# An antibody meets a cyanobacterial toxin

Let's begin with an arginine. It sits in a loop of our target, a toxin from Cyanobacteriota, where acidic side chains from both halves of an antibody Fv converge on it. Every structure here, and every gain or loss in binding, is computed rather than measured.

The target: MSQRYVIAIQASRDIESIADYLANNSGFDAADRFTINLTKKFRKLTRFPNIGRRRDELSSGLRSLPFETYLIFYRSTSEEIEIARVVNGYQDLEAFRTYALTEDPK

The starting antibody: VH: QVQLVQSGAEVKKPGSSVKVSCKASGYTFTKYGISWVRQAPGQGLEWIGGIDVPDDDTNYNAKFQGRVTITVDKSTTTAYMELSSLRSEDTAVYFCARNEISDGAYYFDVWGQGTTVTVSS VL: DIQMTQSPSSLSASVGDRVTITCKASQSIIDELAWYQQKPGKAPKFLIYAASNLASGVPDRFSGSGSGTDFTLTISSLQPEDFATYFCQQYFVFPLTFGQGTKLEIK

Modelled complex:
């Protein structure tokens, strides 16, 4: 069964920030590969919504999936995957909870 | 009985390639991932990369990116790791190991017996 | 990459002793830590996942604890078959990384 995915506004900002960083420090090809491969992971989540680790300790219903050096945070309902955040997986998750998991409405 | 059985020992020259096989049995191959981990003589364990069998999705350690290819043959329930441009530092025992796909479970509950690869002039 | 540092590098103990091995992550990995036992010439054997959950068939003298960066493996009453090298492994992010190992020798 196919779910669809949506990208929350904060996750869109995360992705743009990472892509900009990669373009500036590793070239546009690196940024393009990141975006392409990240999108493949989002499509994988629509097929395997429970593949990510439960993160209820951070927020109810949240899951995380590792992707390269990053973590993809998402929620799954019967109808869709919501990509909540995409963050550097080497950050302290306690500091991360303070600012990173607050979603904008929408 | 859940089992991973690897191909036999290999002796290789620098600059060549090696392809190690890992035959899985006793479980549903397409519900798991397979990773490759190596151990140089007297050293610790180093993750090379892995594959999620259901969708052939691979993840590689950047140290090996560009010289390693991990594949599966679902019809024979066999995983393969090919390492190219071999150097003496690649001398190690190479293990395959499986993990469950669900719930971010990248720990390894079943291991193959290991394949010794020796790279020498 | 997240570095995993074990201590001690080696230790000697007697049958019946309580043994504690530590593993420290260079960054928080929450509880995404596994422990393995490896005997010479053999593949690693899976012991513990999620820092504290025993794998099926592992004797209850083994236990794990910790979260964040500091983790311990404890053997409450050492048996002769527990002579081995022990490895921790984080699975929080790629690349997956292992501690350098702790060699446990029986006195």
């Amino acid at each position: 069964m196919s779910q669809r995915y949506v990208i929350a506004i904060q996750a869109s900002r995360d992705i743009e920030s990472i892509a900009d960083y990669l373009a500036n420090n590793s070239g546009f090809d690196a940024a393009d590969r990141f975006t392409i491969n990240l999108t493949k992971k989002f499509r994988k989540l629509t097929r395997f919504p429970n593949i990510g680790r439960r993160r209820d300790e951070l927020s109810s219903g949240l899951r995380s999936l590792p992707f390269e050096t990053y973590l993809i945070f998402y929620r799954s309902t019967s109808e869709e995957i919501e990509i909540a955040r995409v963050v550097n997986g080497y950050q302290d998750l306690e500091a991360f909870r303070t600012y990173a998991l607050t979603e904008d409405p929408k | 009985q859940v089992q991973l059985v690897q191909s036999g020992a290999e002796v290789k020259k620098p600059g060549s390639s090696v392809k190690v096989s890992c035959k899985a049995s006793g479980y549903t191959f397409t519900k798991y991932g397979i990773s490759w981990v190596r151990q140089a003589p007297g050293q610790g364990l180093e993750w090379i990369g892995g594959i999620d069998v259901p969708d052939d999705d691979t993840n590689y350690n950047a140290k090996f990116q560009g010289r390693v290819t991990i594949t599966v043959d679902k019809s024979t329930t066999t995983a393969y790791m090919e390492l190219s441009s071999l150097r003496s530092e690649d001398t190690a025992v190479y293990f395959c190991a499986r993990n469950e796909i669900s719930d971010g479970a990248y720990y390894f509950d079943v291991w193959g017996q290991g394949t010794t690869v020796t790279v020498s002039s | 990459d997240i570095q995993m540092t074990q201590s001690p590098s080696s230790l000697s103990a007697s049958v019946g002793d309580r043994v504690t091995i530590t593993c420290k992550a260079s960054q928080s990995i929450i509880d995404e830590l596994a422990w393995y036992q490896q005997k010479p010439g053999k593949a690693p054997k899976f012991l513990i996942y999620a820092a504290s959950n025993l794998a099926s068939g592992v004797p209850d003298r083994f236990s794990g604890s910790g979260s964040g960066t500091d983790f311990t493996l404890t053997i409450s009453s050492l048996q002769p078959e527990d002579f081995a090298t022990y490895f921790c492994q984080q699975y929080f992010v790629f690349p997956l990384t292992f501690g350098q190992g702790t060699k446990l020798e029986i006195k």

Numbering runs sequentially along each chain, and our arginine is target Arg53. We compare each variant with the incumbent, the best design so far.

## The heavy-chain loops

Scoring heavy-chain S102N+D103F suggests much poorer predicted binding. In CDR-H3, Ser102 only grazes the toxin, but Asp103 forms salt bridges with target Arg53 and Arg63. The variant cannot be placed reliably. Phenylalanine cannot pair with those charges, a plausible cause, though the two mutations aren't separated.

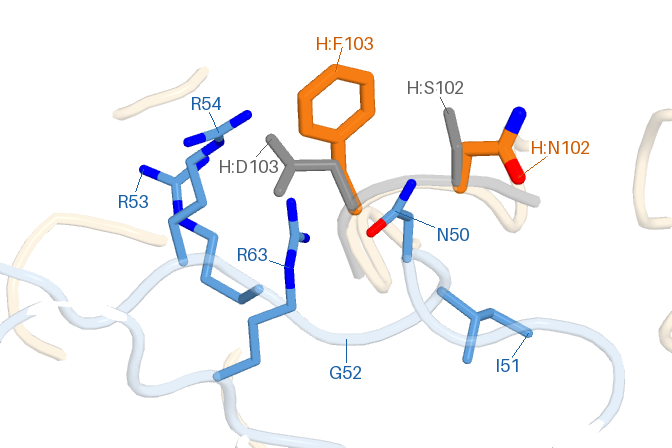
Heavy-chain S102N+D103F is overlaid on the earlier pose near target Asn50, Arg53 and Arg63, with old side chains gray, new ones orange and target residues blue. These views use one predicted model apiece and draw its polar contacts as dashes; the text follows the consensus of the predictions, so the two can differ.

Here's the takeaway for heavy-chain N59Q+G104S: predicted binding deteriorates sharply. Asn59, in CDR-H2, hydrogen-bonds to target Lys41, while Gly104, in CDR-H3, bonds backbone to backbone with target Ile51. No dependable pose emerges afterward, so we can't tell which contact suffers.

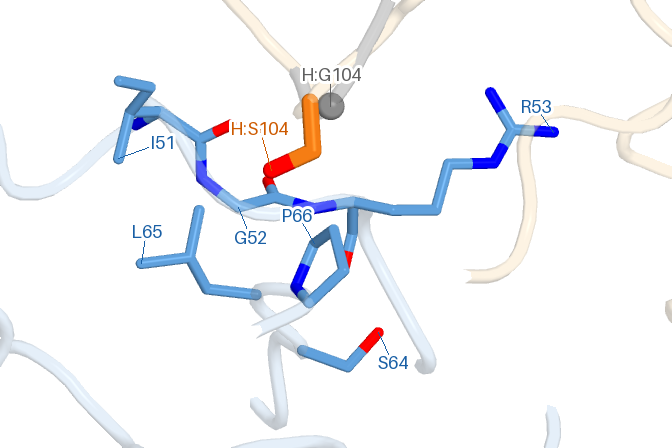
Heavy-chain G104S is overlaid on the earlier pose beside target Ile51, Gly52 and Pro66.

The likely effect of heavy-chain D55Q is that modelled binding gets weaker. This CDR-H2 aspartate rests against target Lys44 and Phe48 and pairs with the lysine's charge. With glutamine, the antibody sits differently, and the residue meets target Arg54 instead. The charge seems to help hold the original orientation.

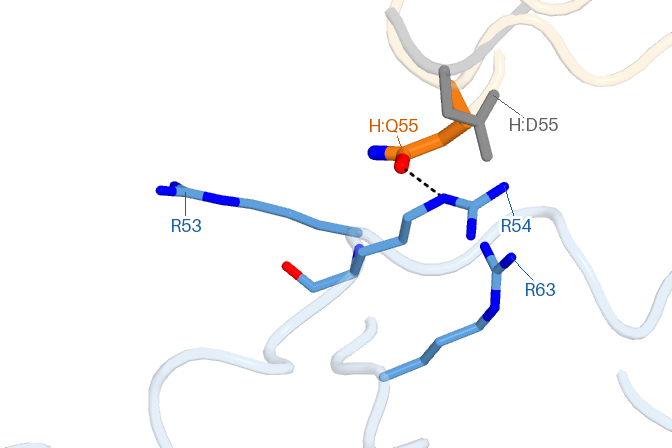
Heavy-chain D55Q appears near target Arg53, Arg54 and Arg63, with the old antibody overlaid on the new pose.

## Across both chains

Scoring heavy-chain I101P + light-chain V93I predicts far poorer binding. Heavy-chain Ile101 leans on target Ile51, and light-chain Val93, in CDR-L3, nestles against target Leu71, Gly89 and Tyr90. Proline might distort its loop, or isoleucine crowd its neighbours, but there is no trustworthy pose to consult.

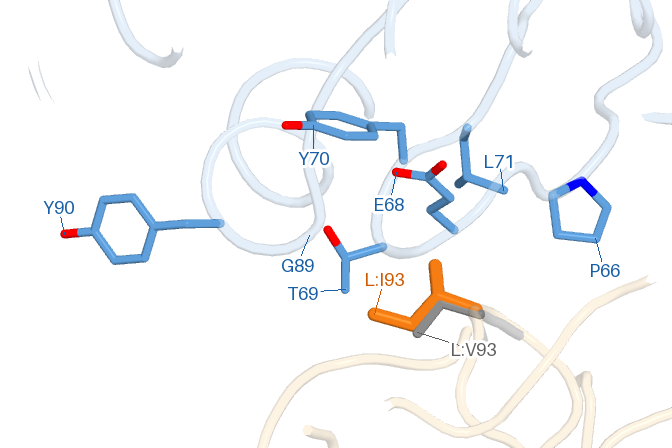
Light-chain V93I is shown with target Leu71, Gly89 and Tyr90.

For heavy-chain D55P+S102G, the takeaway is that predicted binding declines. The antibody shifts again: its Pro55 lies against target Arg54, and the salt bridge to target Lys44 is gone. Heavy-chain Gly102, like the serine, makes only glancing contact. That fits a need for the acid, though glycine may contribute.

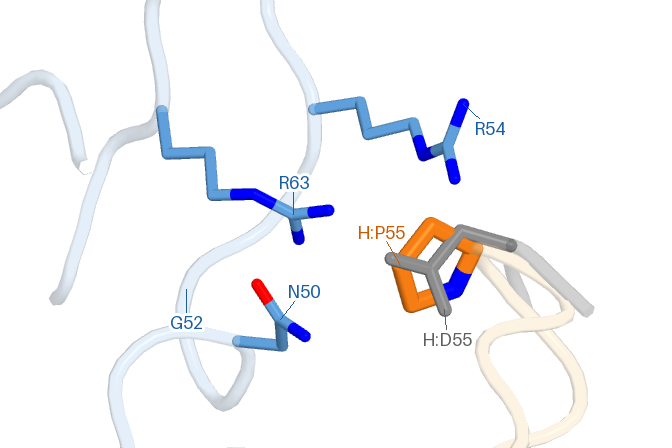
Heavy-chain D55P appears near target Arg54 and Arg63, with the old antibody overlaid on the new pose.

The expected effect of heavy-chain D57Y + light-chain F92W is much weaker binding. Heavy-chain Asp57 bridges target Lys41 and Lys44, while light-chain Phe92 presses against target Arg55, Leu71 and Leu93. The variant finds no convincing placement, and either the lost charge or the added bulk could be responsible.

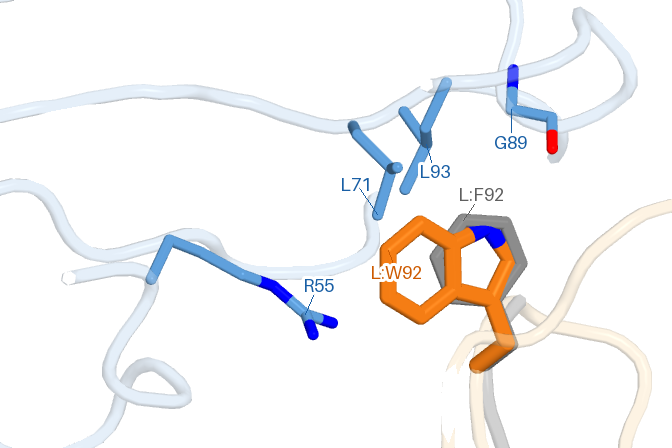
Light-chain F92W is overlaid on the earlier pose among target Arg55, Leu71 and Leu93.

Scoring heavy-chain D55W + light-chain Q27I suggests a large drop in predicted binding. We remove an acid facing target Lys44, along with a CDR-L1 glutamine that lies against target Tyr90 and hydrogen-bonds to its backbone. Neither replacement offers the same polar chemistry, and the resulting pose is uncertain.

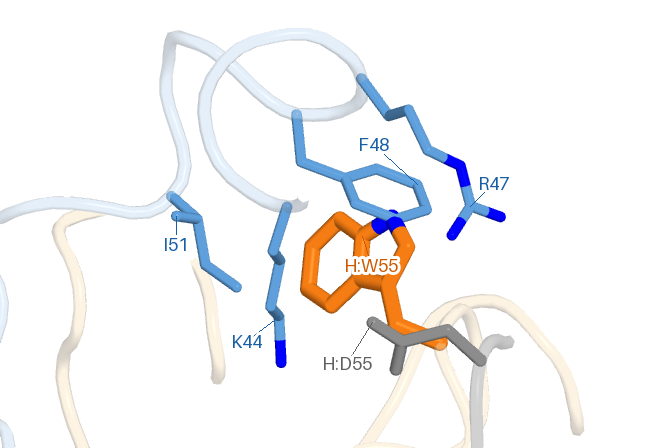
Heavy-chain D55W is overlaid on the earlier pose near target Lys44, Arg47 and Phe48.

Here's the takeaway for heavy-chain S102T + light-chain F92L: predicted binding improves. The threonine, like the serine, just brushes target Asn50 and Ile51. The leucine keeps only target Leu71 of phenylalanine's three partners, but light-chain Phe94 gains packing and a backbone hydrogen bond with target Glu68. Perhaps a smaller side chain lets CDR-L3 settle, though we can't credit either mutation alone. Both go into the new incumbent.

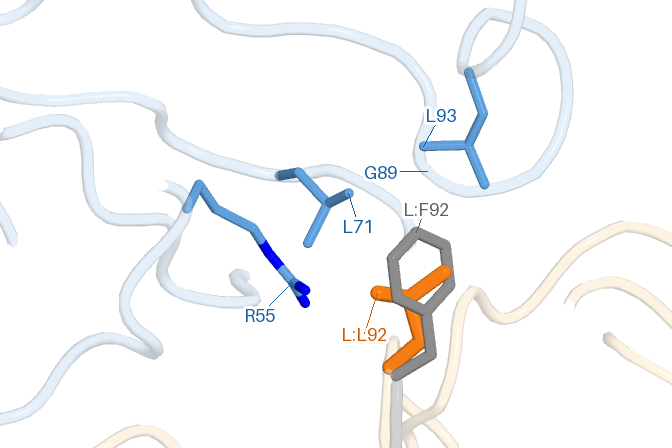
Light-chain F92L is shown with target Arg55, Leu71 and Leu93.

## Around the target's arginine loop and lysine pair

The likely effect of heavy-chain G104L + light-chain I30V is far weaker computed binding. Heavy-chain Gly104 holds the backbone of target Ile51, whereas light-chain Ile30 now scarcely reaches target Arg55 and Glu57. Leucine may suit that close backbone approach poorly, but with no reliable pose this remains a guess.

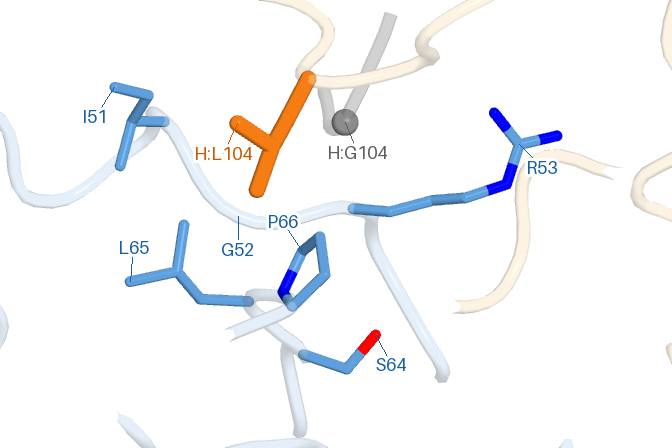
Heavy-chain G104L is shown beside target Ile51, Arg53 and Pro66.

Scoring heavy-chain D57W + light-chain E32Y predicts much poorer binding. Each acid serves two target charges: heavy-chain Asp57 pairs with Lys41 and Lys44, and light-chain Glu32 with Arg53 and Arg55. Aromatic rings can't form those salt bridges, which may be why no clear pose results.

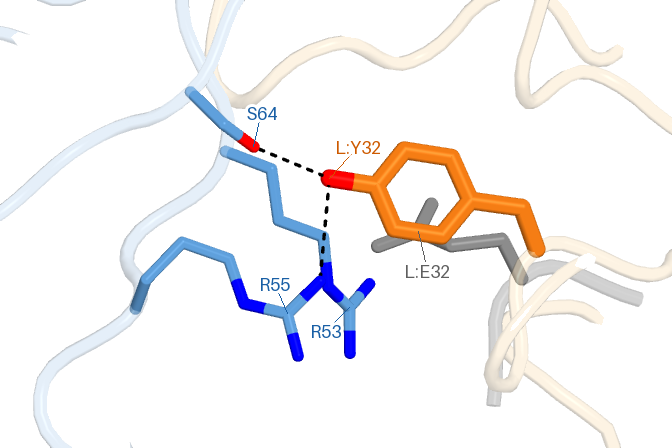
Light-chain E32Y is shown with target Arg53, Arg55 and Ser64.

The takeaway for heavy-chain N59W+D103W is that predicted binding falls steeply. Heavy-chain Trp103 keeps the backbone hydrogen bonds to target Asn50 and Ile51 but loses the salt bridge to target Arg63. Heavy-chain Trp59 gives up the bond to target Lys41 and finds no steady partner. A new bridge from heavy-chain Asp55 to target Arg47 apparently can't compensate.

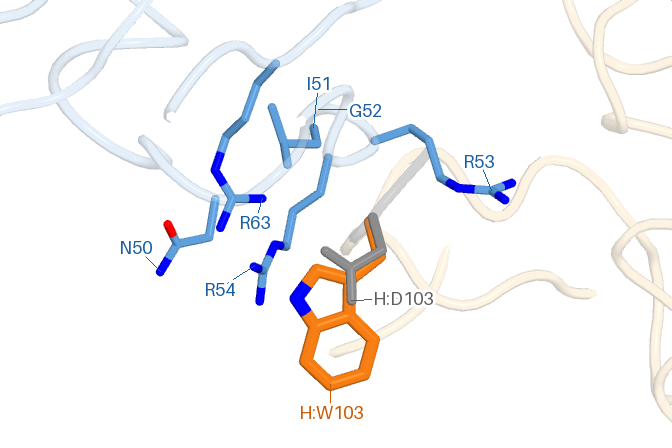
Heavy-chain D103W is shown with target Asn50, Ile51 and Arg63.

The expected effect of heavy-chain D57Y alone is much weaker binding. The aspartate bridges target Lys41 and Lys44, and with tyrosine the antibody has no dependable placement. Because nothing else changes, this is our clearest evidence that those lysines favor an acid here.

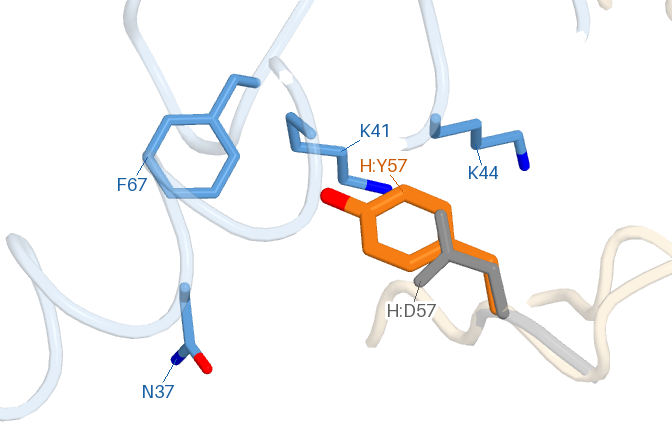
Heavy-chain D57Y is overlaid on the earlier pose near target Lys41, Lys44 and Phe67.

Scoring heavy-chain G104N + light-chain S28R suggests poorer predicted binding. The asparagine keeps glycine's bond to target Ile51 and adds contact with target Gly52, Arg53 and Pro66, so a side chain can fit. The arginine rests on target Leu93, which serine hardly reaches, but approaches target Arg97. Repulsion there may hurt, as may the lost contacts of heavy-chain Asn59 with target Lys41 and light-chain Phe94 with target Glu68.

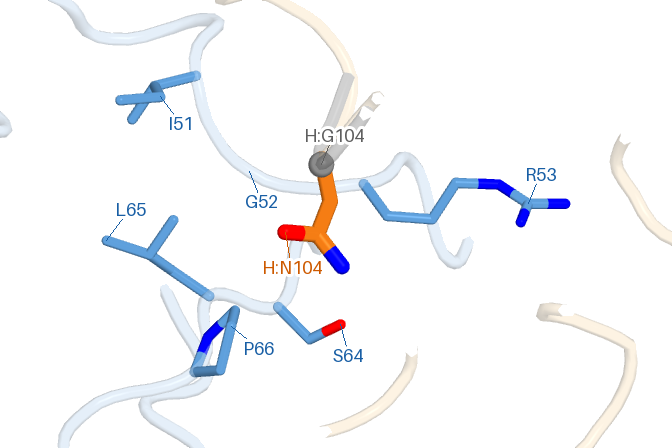
Heavy-chain G104N is shown with target Ile51, Gly52, Arg53 and Pro66.

## The light-chain loops and neighbouring CDR-H3

Here's the takeaway for heavy-chain I101A + light-chain L92F: predicted binding deteriorates badly. In the incumbent, heavy-chain Ile101 only skims target Ile51, and light-chain Leu92 touches target Leu71. The variant's pose is unresolved. Since the starting design accommodates phenylalanine, we might suspect the alanine, but these contacts don't explain so large a loss.

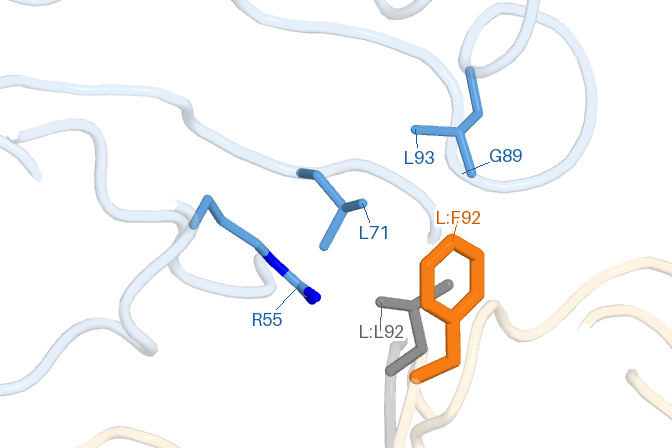
Light-chain L92F is shown among target Arg55, Leu71 and Leu93.

The likely effect of light-chain I30F+E32D is that modelled binding gets much stronger. Where isoleucine makes marginal contact, light-chain Phe30 spreads across target Arg55, Leu58, Leu93 and Glu94. The shorter light-chain Asp32 keeps the bridges to target Arg53 and Arg55, and heavy-chain Asp103 regains its bridge to Arg53. Broader packing with the charge preserved is a reasonable explanation, though neither mutation is tested alone. The bond from heavy-chain Asn59 and the contacts with target Glu68 vanish here too, so they look dispensable. This variant becomes the incumbent.

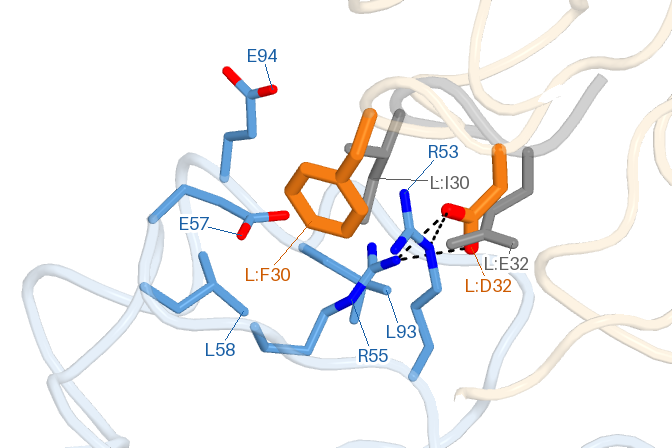
Light-chain I30F+E32D is shown with target Arg53, Arg55, Leu58, Leu93 and Glu94.

Scoring heavy-chain A105K suggests better predicted binding. Neither alanine nor lysine at this CDR-H3 position makes a steady contact with the toxin, so the contacts offer no explanation. The lysine is kept.

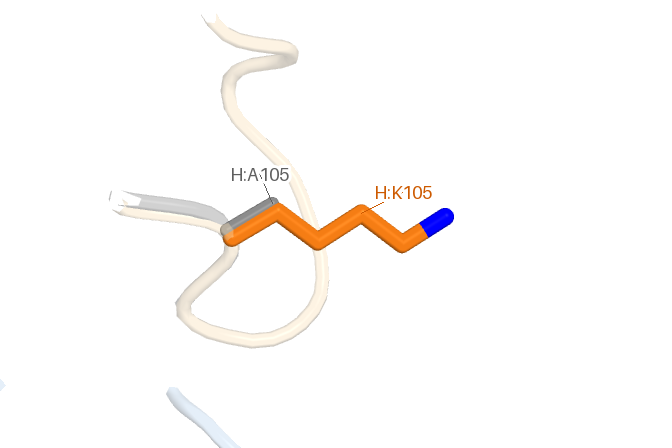
Heavy-chain A105K is shown with no target residue close enough to draw.

## The whole interface

The best design carries heavy-chain S102T+A105K and light-chain I30F+E32D+F92L. It is predicted to bind far better than the start, with a confidently modelled interface.

Its sequence: VH: QVQLVQSGAEVKKPGSSVKVSCKASGYTFTKYGISWVRQAPGQGLEWIGGIDVPDDDTNYNAKFQGRVTITVDKSTTTAYMELSSLRSEDTAVYFCARNEITDGKYYFDVWGQGTTVTVSS VL: DIQMTQSPSSLSASVGDRVTITCKASQSIFDDLAWYQQKPGKAPKFLIYAASNLASGVPDRFSGSGSGTDFTLTISSLQPEDFATYFCQQYLVFPLTFGQGTKLEIK

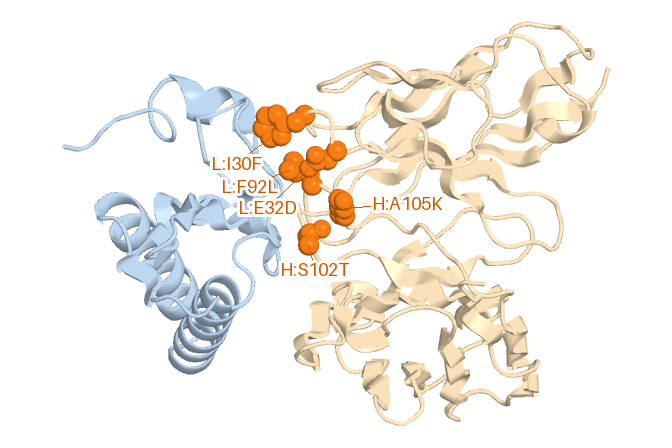
The final complex shows the target in pale blue, the antibody in pale orange and the side chains that differ from the start as orange spheres.

So what does this toxin want? The predictions favor acids facing its positive charges: heavy-chain Asp52, Asp55 and Asp57 around target Lys41, Lys44 and Arg47, and heavy-chain Asp103 with light-chain Asp31 and Asp32 around target Arg53, Arg55 and Arg63. Heavy-chain Asp55 and Asp57 have the most direct support. Between those clusters, CDR-H3 pairs with the target's backbone, and glycine remains the safest choice at heavy-chain 104, although its replacements all come with a second mutation.

For packing, the favored light chain has an aromatic ring at 30, modest aliphatic side chains at 92 and 93 against target Leu71, and Gln27 and Phe94 beside target Tyr90. Above all, the predictions advise against trading a salt-bridging acid for a neutral or bulky residue: keep the charges paired, and add packing beside them.